# Antibody Fv variants against a FeoC domain-containing protein

The target is the transcriptional regulator HTH-type FeoC domain-containing protein from the PVC group.

Target sequence: MISQIKKLLRERGPLSLRDLSLHFAMDPDALEPVLKLLVDKQQATVTLVGCSSKGCDGCSCTSLADMMVYKLAA

Starting Fv, numbered sequentially along each chain: VH: QVQLVQSGAEVKKPGASVKVSCKASGYTSTSYLIHWVRQAPGQRLEWMGDILLSYGITGYNQKFKGRVTITRDTSASTAYMELSSLRSEDTAVYYCAREKSVDDVSWGQGTLVTVSS VL: DIVMTQSPLSLPVTPGEPASISCRSRQSLQDSSGNNFLAWYLQKPGQSPQLLIYKASDRLSGVPDRFSGSGSGTDFTLKISRVEAEDVGVYYCFQQLQLPYTFGGGTKLEIK

Structure prediction before any mutation:
């Protein structure tokens, strides 16, 4: 699971919790603890992106899963 | 069954600080926002800031910058709001609200903070 | 900050008659997908706020169908088709598009 998440983030760049949930066919609440492990190990970063943010064109910010965006750490 | 329980009413003198707690129960995840909203007597609701409980990511209303600090204890599913350098105009009911999505919002019972000489 | 202006400030209504509350924002509350990040809350006397309408027109589950929201962009309306005694309280519009999130000044609904 972890290596698959890292591979996906490497290939596609930043992805929301919603995007990752859909890709892996997992409930966001089940997937988030795995992503938190990556963030705690400093292997990924998370940003909370609002619909008023400068980088959120075309996003739907109706749930928190849409707003939590993950990317690989540098 | 979602419940948010806030700490009890407080009376403070000008210049002091107050720390209000908000414990969320009935949840298995900490991936949600806790908002802090206050309401002075007879006044509108005023958003103060929020925290994403799982990561501790905060957002603040710049009106309160330098005086408000929002923190959390994820193991206790609890958020805290501390307001420093209290003034009489900070007398208000302070609410917390949990948000998972725009249609999944629950509110605490409110905490009256009275600032008087 | 997005300024939210409500009218009227006070709204006395005879039971069974309709009520209409206006909310205007100084900036569009619409995201690039066309969703309006405008909510309507009711605060009954002595209670915490309760959500009625989200995304301008979507009624929360359990909210009576006599409540309806409409509007888009900067101009929004909450309507109650037939006011009942339990509808008394202060109604707030709330924008959640842009930090800091902001509430309208409130509309106090009263029974005549």
């Amino acid at each position: 699971m972890i290596s698959q998440i890292k591979k996906l983030l490497r290939e596609r760049g930043p992805l929301s919790l919603r995007d990752l949930s859909l890709h892996f066919a997992m409930d966001p609440d089940a997937l988030e603890p795995v992503l938190k492990l990556l963030v705690d190990k400093q292997q990924a970063t998370v940003t909370l992106v609002g619909c008023s943010s400068k980088g959120c064109d075309g996003c739907s910010c109706t749930s928190l899963a849409d707003m939590m965006v993950y990317k690989l750490a540098a | 069954q979602v419940q948010l329980v806030q700490s009890g009413a407080e009376v403070k003198k000008p210049g002091a600080s107050v720390k209000v707690s908000c414990k969320a129960s009935g949840y298995t995840s900490t991936s949600y926002l806790i908002h802090w909203v206050r309401q002075a007597p007879g006044q509108r609701l005023e958003w103060m800031g929020d925290i994403l409980l799982s990561y501790g990511i905060t957002g603040y209303n710049q009106k309160f910058k330098g005086r408000v600090t929002i923190t959390r204890d994820t193991s206790a599913s609890t958020a805290y709001m501390e307001l420093s350098s209290l003034r009489s105009e900070d007398t208000a009911v302070y609410y917390c609200a949990r948000e998972k999505s725009v249609d999944d919002v629950s509110w605490g019972q409110g905490t009256l903070v009275t600032v008087s000489s | 900050d997005i300024v939210m202006t409500q009218s009227p400030l006070s709204l006395p209504v005879t039971p069974g008659e309709p009520a209409s509350i206006s909310c205007r924002s100084r900036q569009s509350l619409q995201d690039s997908s066309g969703n309006n990040f405008l909510a309507w809350y009711l605060q009954k006397p002595g209670q915490s706020p309760q959500l009625l309408i989200y995304k301008a027109s979507d009624r929360l589950s359990g909210v009576p169908d006599r409540f309806s929201g409409s509007g888009s962009g900067t101009d929004f309306t909450l309507k109650i088709s037939r006011v009942e005694a339990e509808d008394v309280g202060v109604y707030y519009c709330f924008q959640q598009l842009q930090l800091p999130y902001t509430f309208g000044g409130g509309t106090k609904l009263e029974i005549k």

All structures and binding effects described here are computed, not measured.

## VL S32K

VL Ser32 lightly brushes target Cys56, Gly58 and Cys59. Replacing it with lysine is predicted to stabilize the complex, and this variant becomes the incumbent. Lys32 forms a salt bridge with target Asp57, so its added reach and charge probably explain the gain.

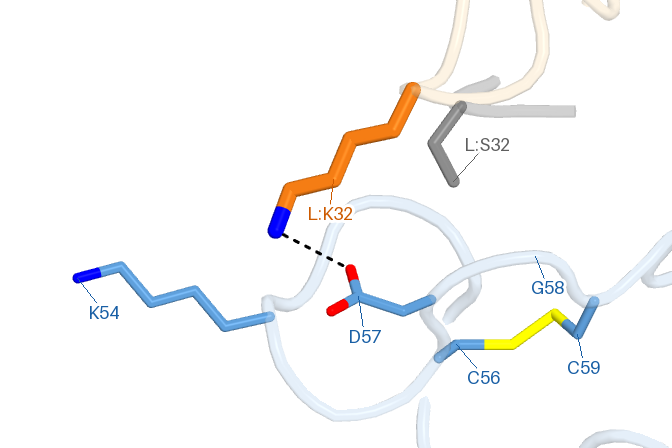
VL S32K near target Cys56, Asp57 and Cys59, with the old side chain gray, the new one orange and target residues blue. Throughout, dashed lines are the polar contacts of just the one model drawn; some don't hold up in repeat predictions, and the text doesn't count them.

## VH S31L

VH Ser31 rests against target Glu32. With leucine here, predicted binding is essentially unchanged, and the incumbent stays. Leu31 also reaches target Leu64 and Met68, but these hydrophobic contacts bring no evident benefit.

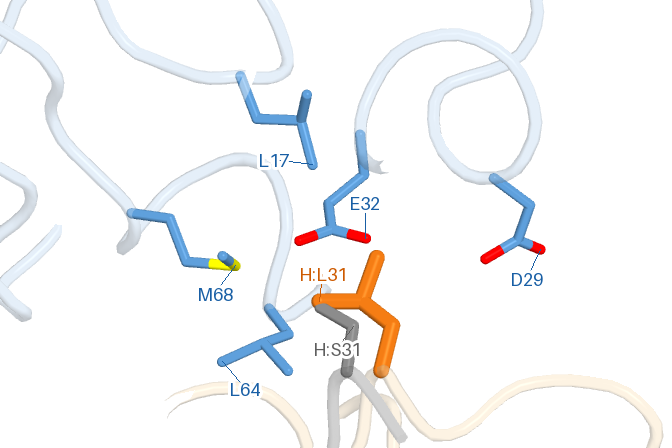
VH S31L beside target Glu32, Leu64 and Met68.

## VH L33M / VL F37L

VH Leu33 contacts target Leu64, while VL Phe37 lies against target Cys51 and Cys61. The pair is predicted to bind more tightly and is carried forward. Met33 adds target Leu48, Leu37 keeps Cys61, and VL Asp31 and Asn35 gain contacts with target Cys61 and Thr62, respectively. Methionine's reach or a closer fit around the smaller leucine could be responsible.

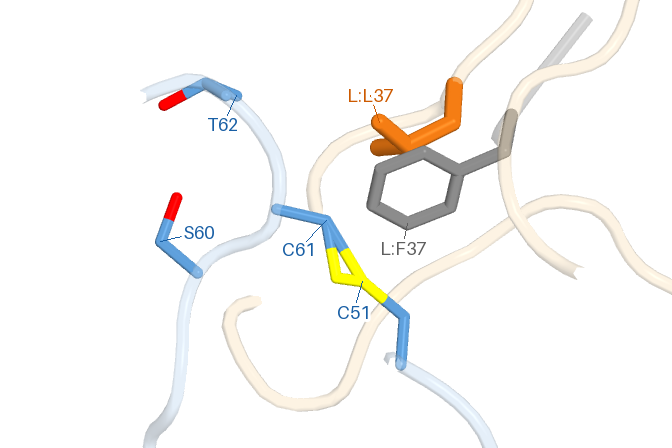
VL F37L with target Cys51, Cys61 and Thr62.

## VH S31L/K100R/D103E

VH Ser31 touches target Glu32, and VH Asp103 has no stable partner. VH Lys100 makes a salt bridge to target Asp29 and a backbone hydrogen bond to Leu64. Predicted binding is stronger, so all three mutations are kept.

Leu31 spreads across target Leu17, Pro28, Asp29, Glu32, Leu64 and Met68. Arg100 preserves lysine's interactions, Glu103 grazes target Thr62, and VH Ser29 gains a hydrogen bond to Asp29. Since S31L alone is neutral, the gain seems to need at least one of its companions.

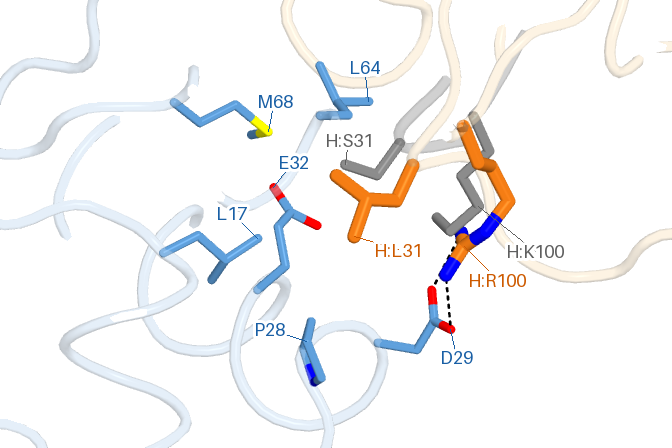
VH S31L/K100R among target Leu17, Asp29, Glu32, Leu64 and Met68.

## VH S101N / VL L97W

VH Ser101 sits against target Ser63, and VL Leu97 only skims target Cys51 and Ser52. By the model, this variant is more likely to bind, and it becomes the incumbent. Trp97 lies against Cys51 and Ser52 and forms a backbone hydrogen bond with the latter, while Asn101 keeps Ser63. Nearby VL residues also gain contacts. The larger ring is the likelier contributor, though it is not tested alone.

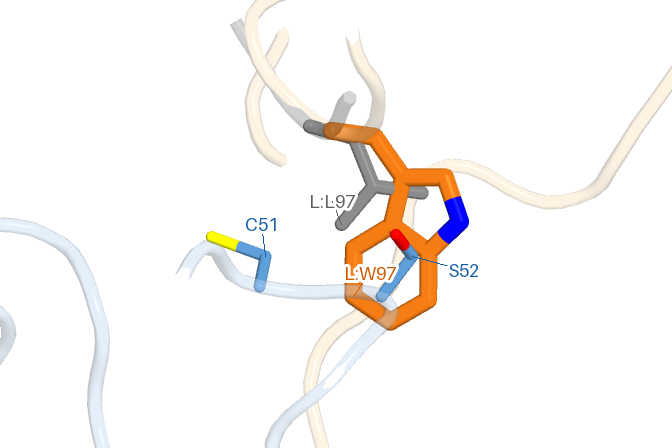
VL L97W next to target Cys51 and Ser52.

## VH E99Q/N101S / VL D31K

VH Glu99 has no lasting target contact, VH Asn101 touches target Ser63, and VL Asp31 hydrogen-bonds to the backbone of target Cys61. The combination is predicted to stabilize the complex and is adopted, restoring VH Ser101.

Lys31 hydrogen-bonds to the target backbone at Cys51 and Cys56. VL Lys32 regains its bridge to Asp57 and VL Asn35 bonds to target Ser60, although VL Ser33 loses hydrogen bonds. Lysine plausibly suits this loop's carbonyls and nearby negative charge. Gln99 stays off the target, but an indirect effect remains possible.

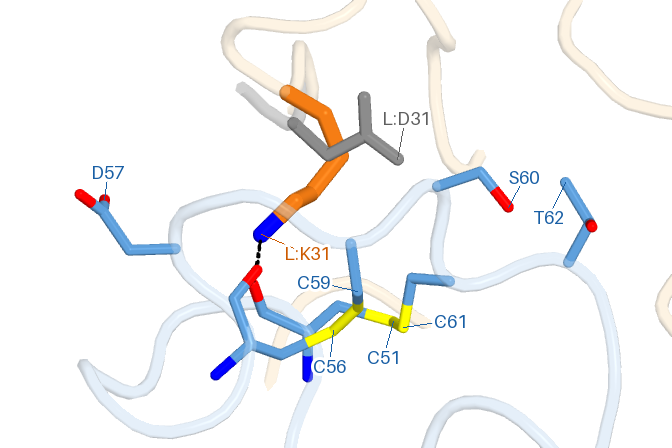
VL D31K by target Cys51, Cys56, Asp57 and Cys61.

## VH S29L / VL S33Y/Y101W

VH Ser29 hydrogen-bonds to target Asp29. VL Ser33 has faint contact with target Cys59 and Ser60, as VL Tyr101 does with Met67. Predicted binding is weaker, and the variant is dropped. Leu29 cannot make serine's hydrogen bond, neither new ring finds firm contact, and VL Lys31 loses target Cys51. Any of these could contribute.

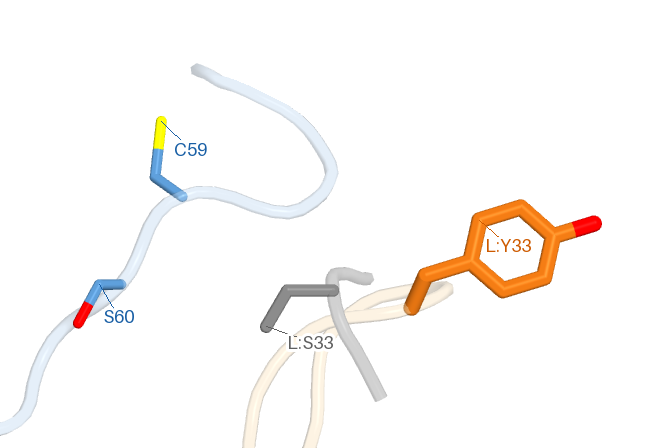
VL S33Y near target Cys59 and Ser60.

## VH L52V / VL K31R

VH Leu52 contacts target Leu64 and Met68. VL Lys31 bonds to the target loop's backbone and leans on Cys51 and Cys61. This pair is predicted to bind more weakly than the incumbent. Val52 trades Met68 for target Leu48, while Arg31 keeps the hydrogen bonds but loses Cys61. Poorer packing at either site may be the cause.

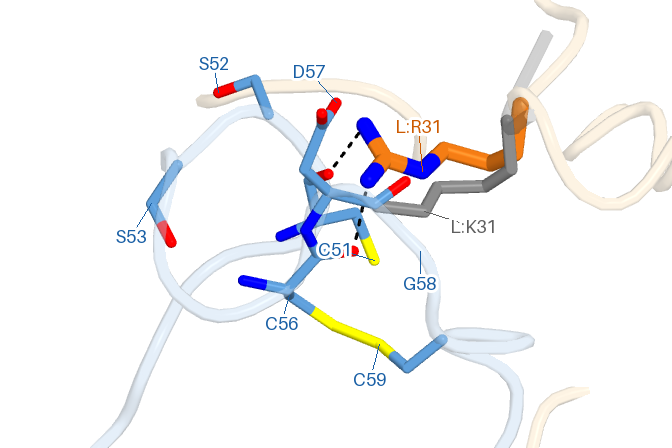
VL K31R with target Cys51, Cys56 and Asp57.

## VH Y55E/I57L/S101N

VH Tyr55 hydrogen-bonds to target Glu32 and Tyr70 and covers Lys36, Val39, Val46 and Met68. VH Ile57 touches target Val46 and Leu48, and VH Ser101 meets Ser63. The prediction hardly moves, leaving the incumbent in place.

Glu55 forms a salt bridge with Lys36 but sits near the target's acidic Glu32 and Asp40. Leu57 adds target Thr47, and Asn101 keeps Ser63. The new bridge may offset the lost ring contacts.

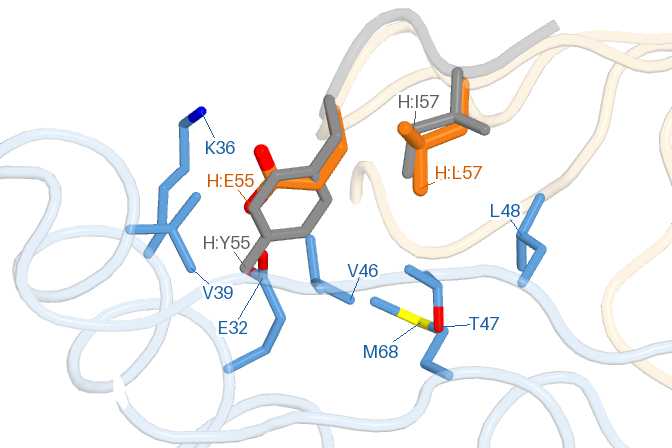
VH Y55E/I57L facing target Glu32, Lys36, Val46 and Leu48.

## VH Y32W/S101Q

VH Tyr32 grazes target Leu64, and VH Ser101 contacts target Ser63. The mutations are predicted to destabilize the complex and are not kept. Both new residues retain those partners, but VH Leu31 loses Leu64 and VL Lys32 loses its packing against target Asp57. The extra bulk may disturb the fit elsewhere.

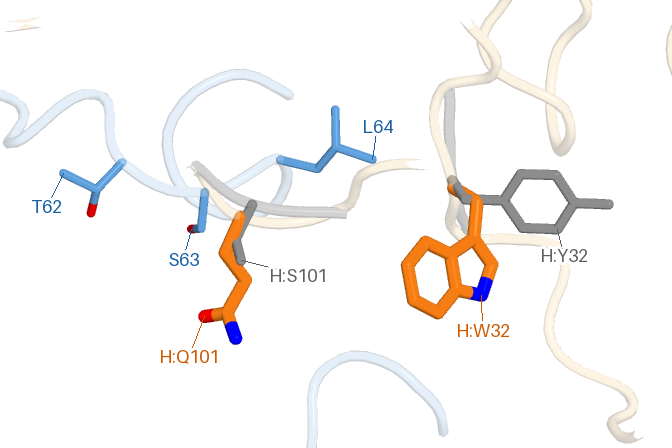
VH Y32W/S101Q alongside target Thr62, Ser63 and Leu64.

## VH S29E/L31Y/R100Q

VH Ser29 and Arg100 both engage target Asp29, while VH Leu31 contacts target Leu17, Glu32, Leu64 and Met68. The variant is about as likely to bind, by the model, so the incumbent stands. Glu29 brings a like charge near Asp29, and Gln100 loses the salt bridge but keeps the backbone bond to Leu64. Tyr31 retains leucine's contacts and hydrogen-bonds to Asp29, which may compensate.

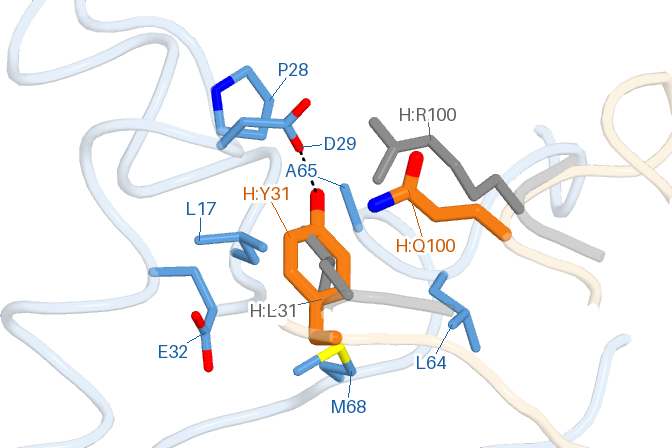
VH L31Y/R100Q around target Asp29, Glu32 and Leu64.

## VH Y32K/S54D

VH Tyr32 has only marginal contact with target Leu64, as does VH Ser54 with target Glu32 and Lys36. Predicted binding stays level, and neither mutation is adopted. Both replacements remain peripheral, which may be why they matter little, even though VH Thr30 gains a hydrogen bond to Glu32.

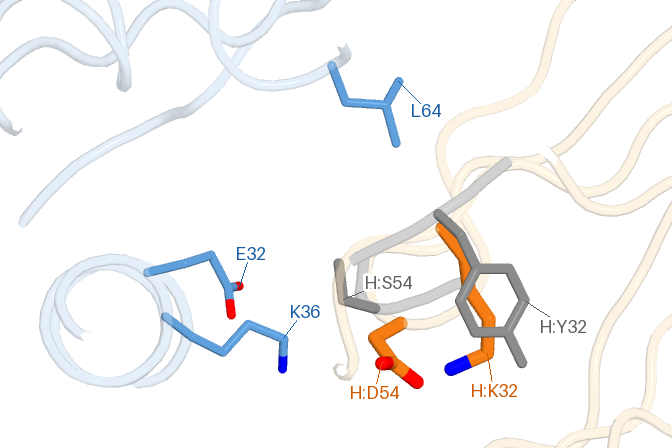
VH Y32K/S54D near target Glu32, Lys36 and Leu64.

## VH Y32W/L52S

VH Tyr32 skims target Leu64, and VH Leu52 sits against both Leu64 and Met68. The variant is predicted to bind far more weakly and is discarded. Ser52 loses both partners and just brushes target Leu48, while Trp32 stays peripheral. Lost hydrophobic packing is a likely cause, although Y32W appears in another weakened variant and may share the blame.

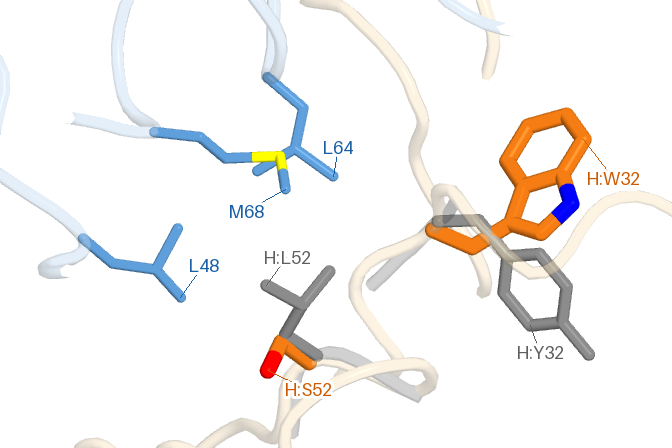
VH Y32W/L52S with target Leu48, Leu64 and Met68.

## VH Y55R / VL S33T

VH Tyr55 spans the target patch around Glu32, Val46 and Tyr70, and VL Ser33 lightly touches target Cys59 and Ser60. By the model, the pair is less likely to bind than the incumbent. Arg55 bridges to target Asp40 but lies near the positive Lys36 and loses most of tyrosine's contacts. Thr33 stays marginal, making arginine the likelier cause.

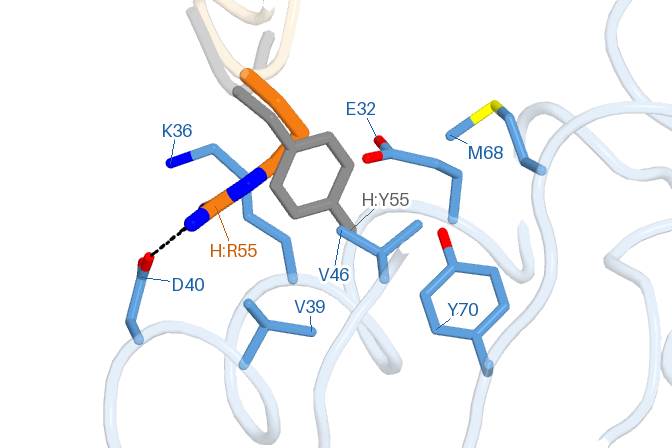
VH Y55R among target Glu32, Lys36, Val39, Asp40 and Tyr70.

## VH I57L

VH Ile57 lies against target Val46 and Leu48. Leucine leaves predicted binding much the same, so isoleucine stays. Leu57 meets the same partners, suggesting that this site accepts either shape.

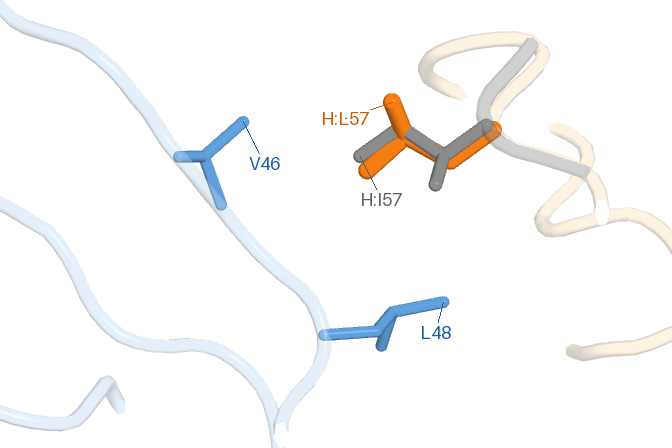
VH I57L beside target Val46 and Leu48.

## VH Y32P/L52F / VL Y101L

VH Leu52 contacts target Leu64 and Met68, while VH Tyr32 and VL Tyr101 graze target Leu64 and Met67, respectively. The variant is far less likely to bind, by the model, and is set aside. It cannot be placed reliably on the target, so contacts offer no explanation. Proline might distort CDR-H1, or phenylalanine might crowd the interface.

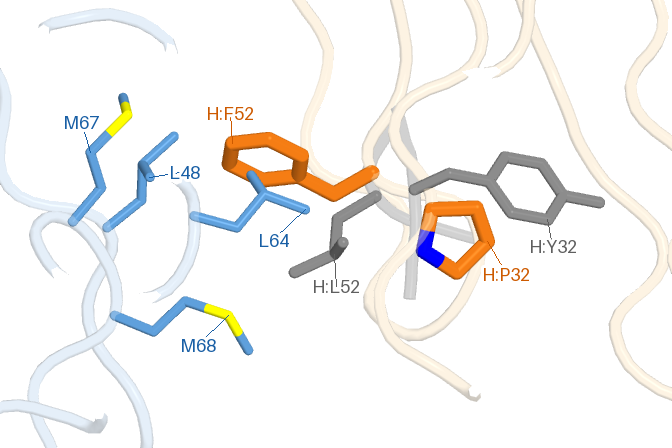
VH Y32P/L52F with target Leu48, Leu64, Met67 and Met68.

## VH Y55T/V102N / VL N35S

VH Tyr55 hydrogen-bonds to target Glu32 and Tyr70, VH Val102 pairs backbones with target Thr62, and VL Asn35 bonds to the backbone of target Ser60. Together the mutations are predicted to destabilize the complex greatly, and the incumbent holds. All those hydrogen bonds disappear, as do the ones from VL Lys31 to target Cys51 and Cys56. Simultaneous losses across the interface probably explain the size of the drop.

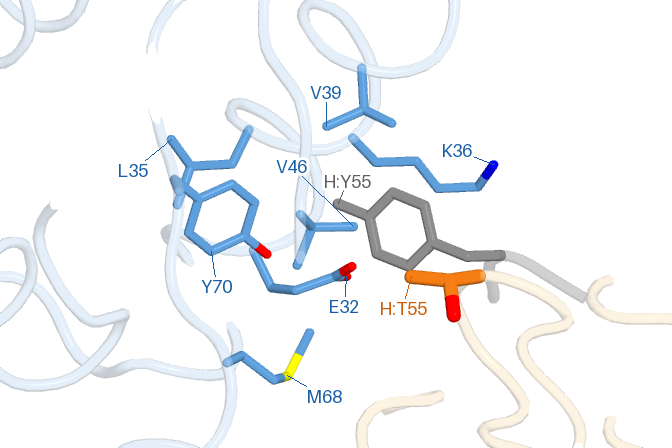
VH Y55T opposite target Glu32, Val46, Met68 and Tyr70.

## The final design and what the target favors

The best design is the incumbent established by VH E99Q/N101S / VL D31K. It differs from the start by VH S31L/L33M/E99Q/K100R/D103E and VL D31K/S32K/F37L/L97W, and its predicted binding is far stronger.

Final sequence: VH: QVQLVQSGAEVKKPGASVKVSCKASGYTSTLYMIHWVRQAPGQRLEWMGDILLSYGITGYNQKFKGRVTITRDTSASTAYMELSSLRSEDTAVYYCARQRSVEDVSWGQGTLVTVSS VL: DIVMTQSPLSLPVTPGEPASISCRSRQSLQKKSGNNLLAWYLQKPGQSPQLLIYKASDRLSGVPDRFSGSGSGTDFTLKISRVEAEDVGVYYCFQQWQLPYTFGGGTKLEIK

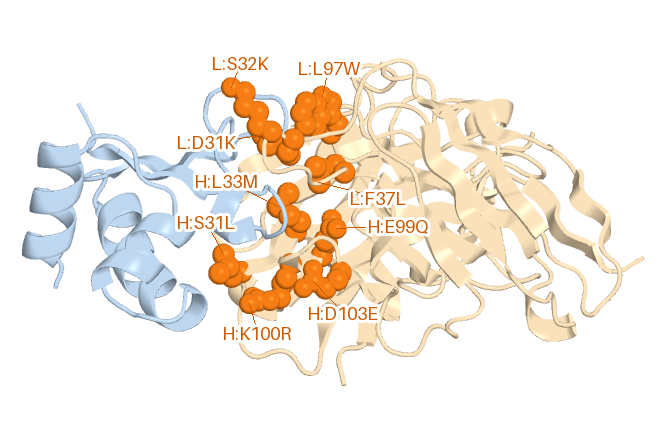
The final complex, with the target pale blue, the binder pale orange and side chains that differ from the start as orange spheres.

The predictions favor hydrophobic side chains at VH 31, 33, 52 and 57, covering target Leu17, Val46, Leu48, Leu64 and Met68. VH Tyr55 adds broad packing and hydrogen bonds, although glutamate is tolerated in one combination. VH Arg100 and Val102 pair with the target backbone at Leu64 and Thr62. Target Asp29 appears to suit a positive charge or a hydrogen-bond donor.

Along the target's cysteine-rich loop, the predictions favor lysines at VL 31 and 32, asparagine at VL 35, leucine at VL 37 and tryptophan at VL 97. Only the benefit of Lys32 is shown in isolation.

They disfavor variants with valine, serine or phenylalanine at VH 52, arginine or threonine at VH 55, or tryptophan or proline at VH 32, and those that break hydrogen bonds to the target backbone at Cys51 or Thr62. Each of these cautions rests on combined mutations.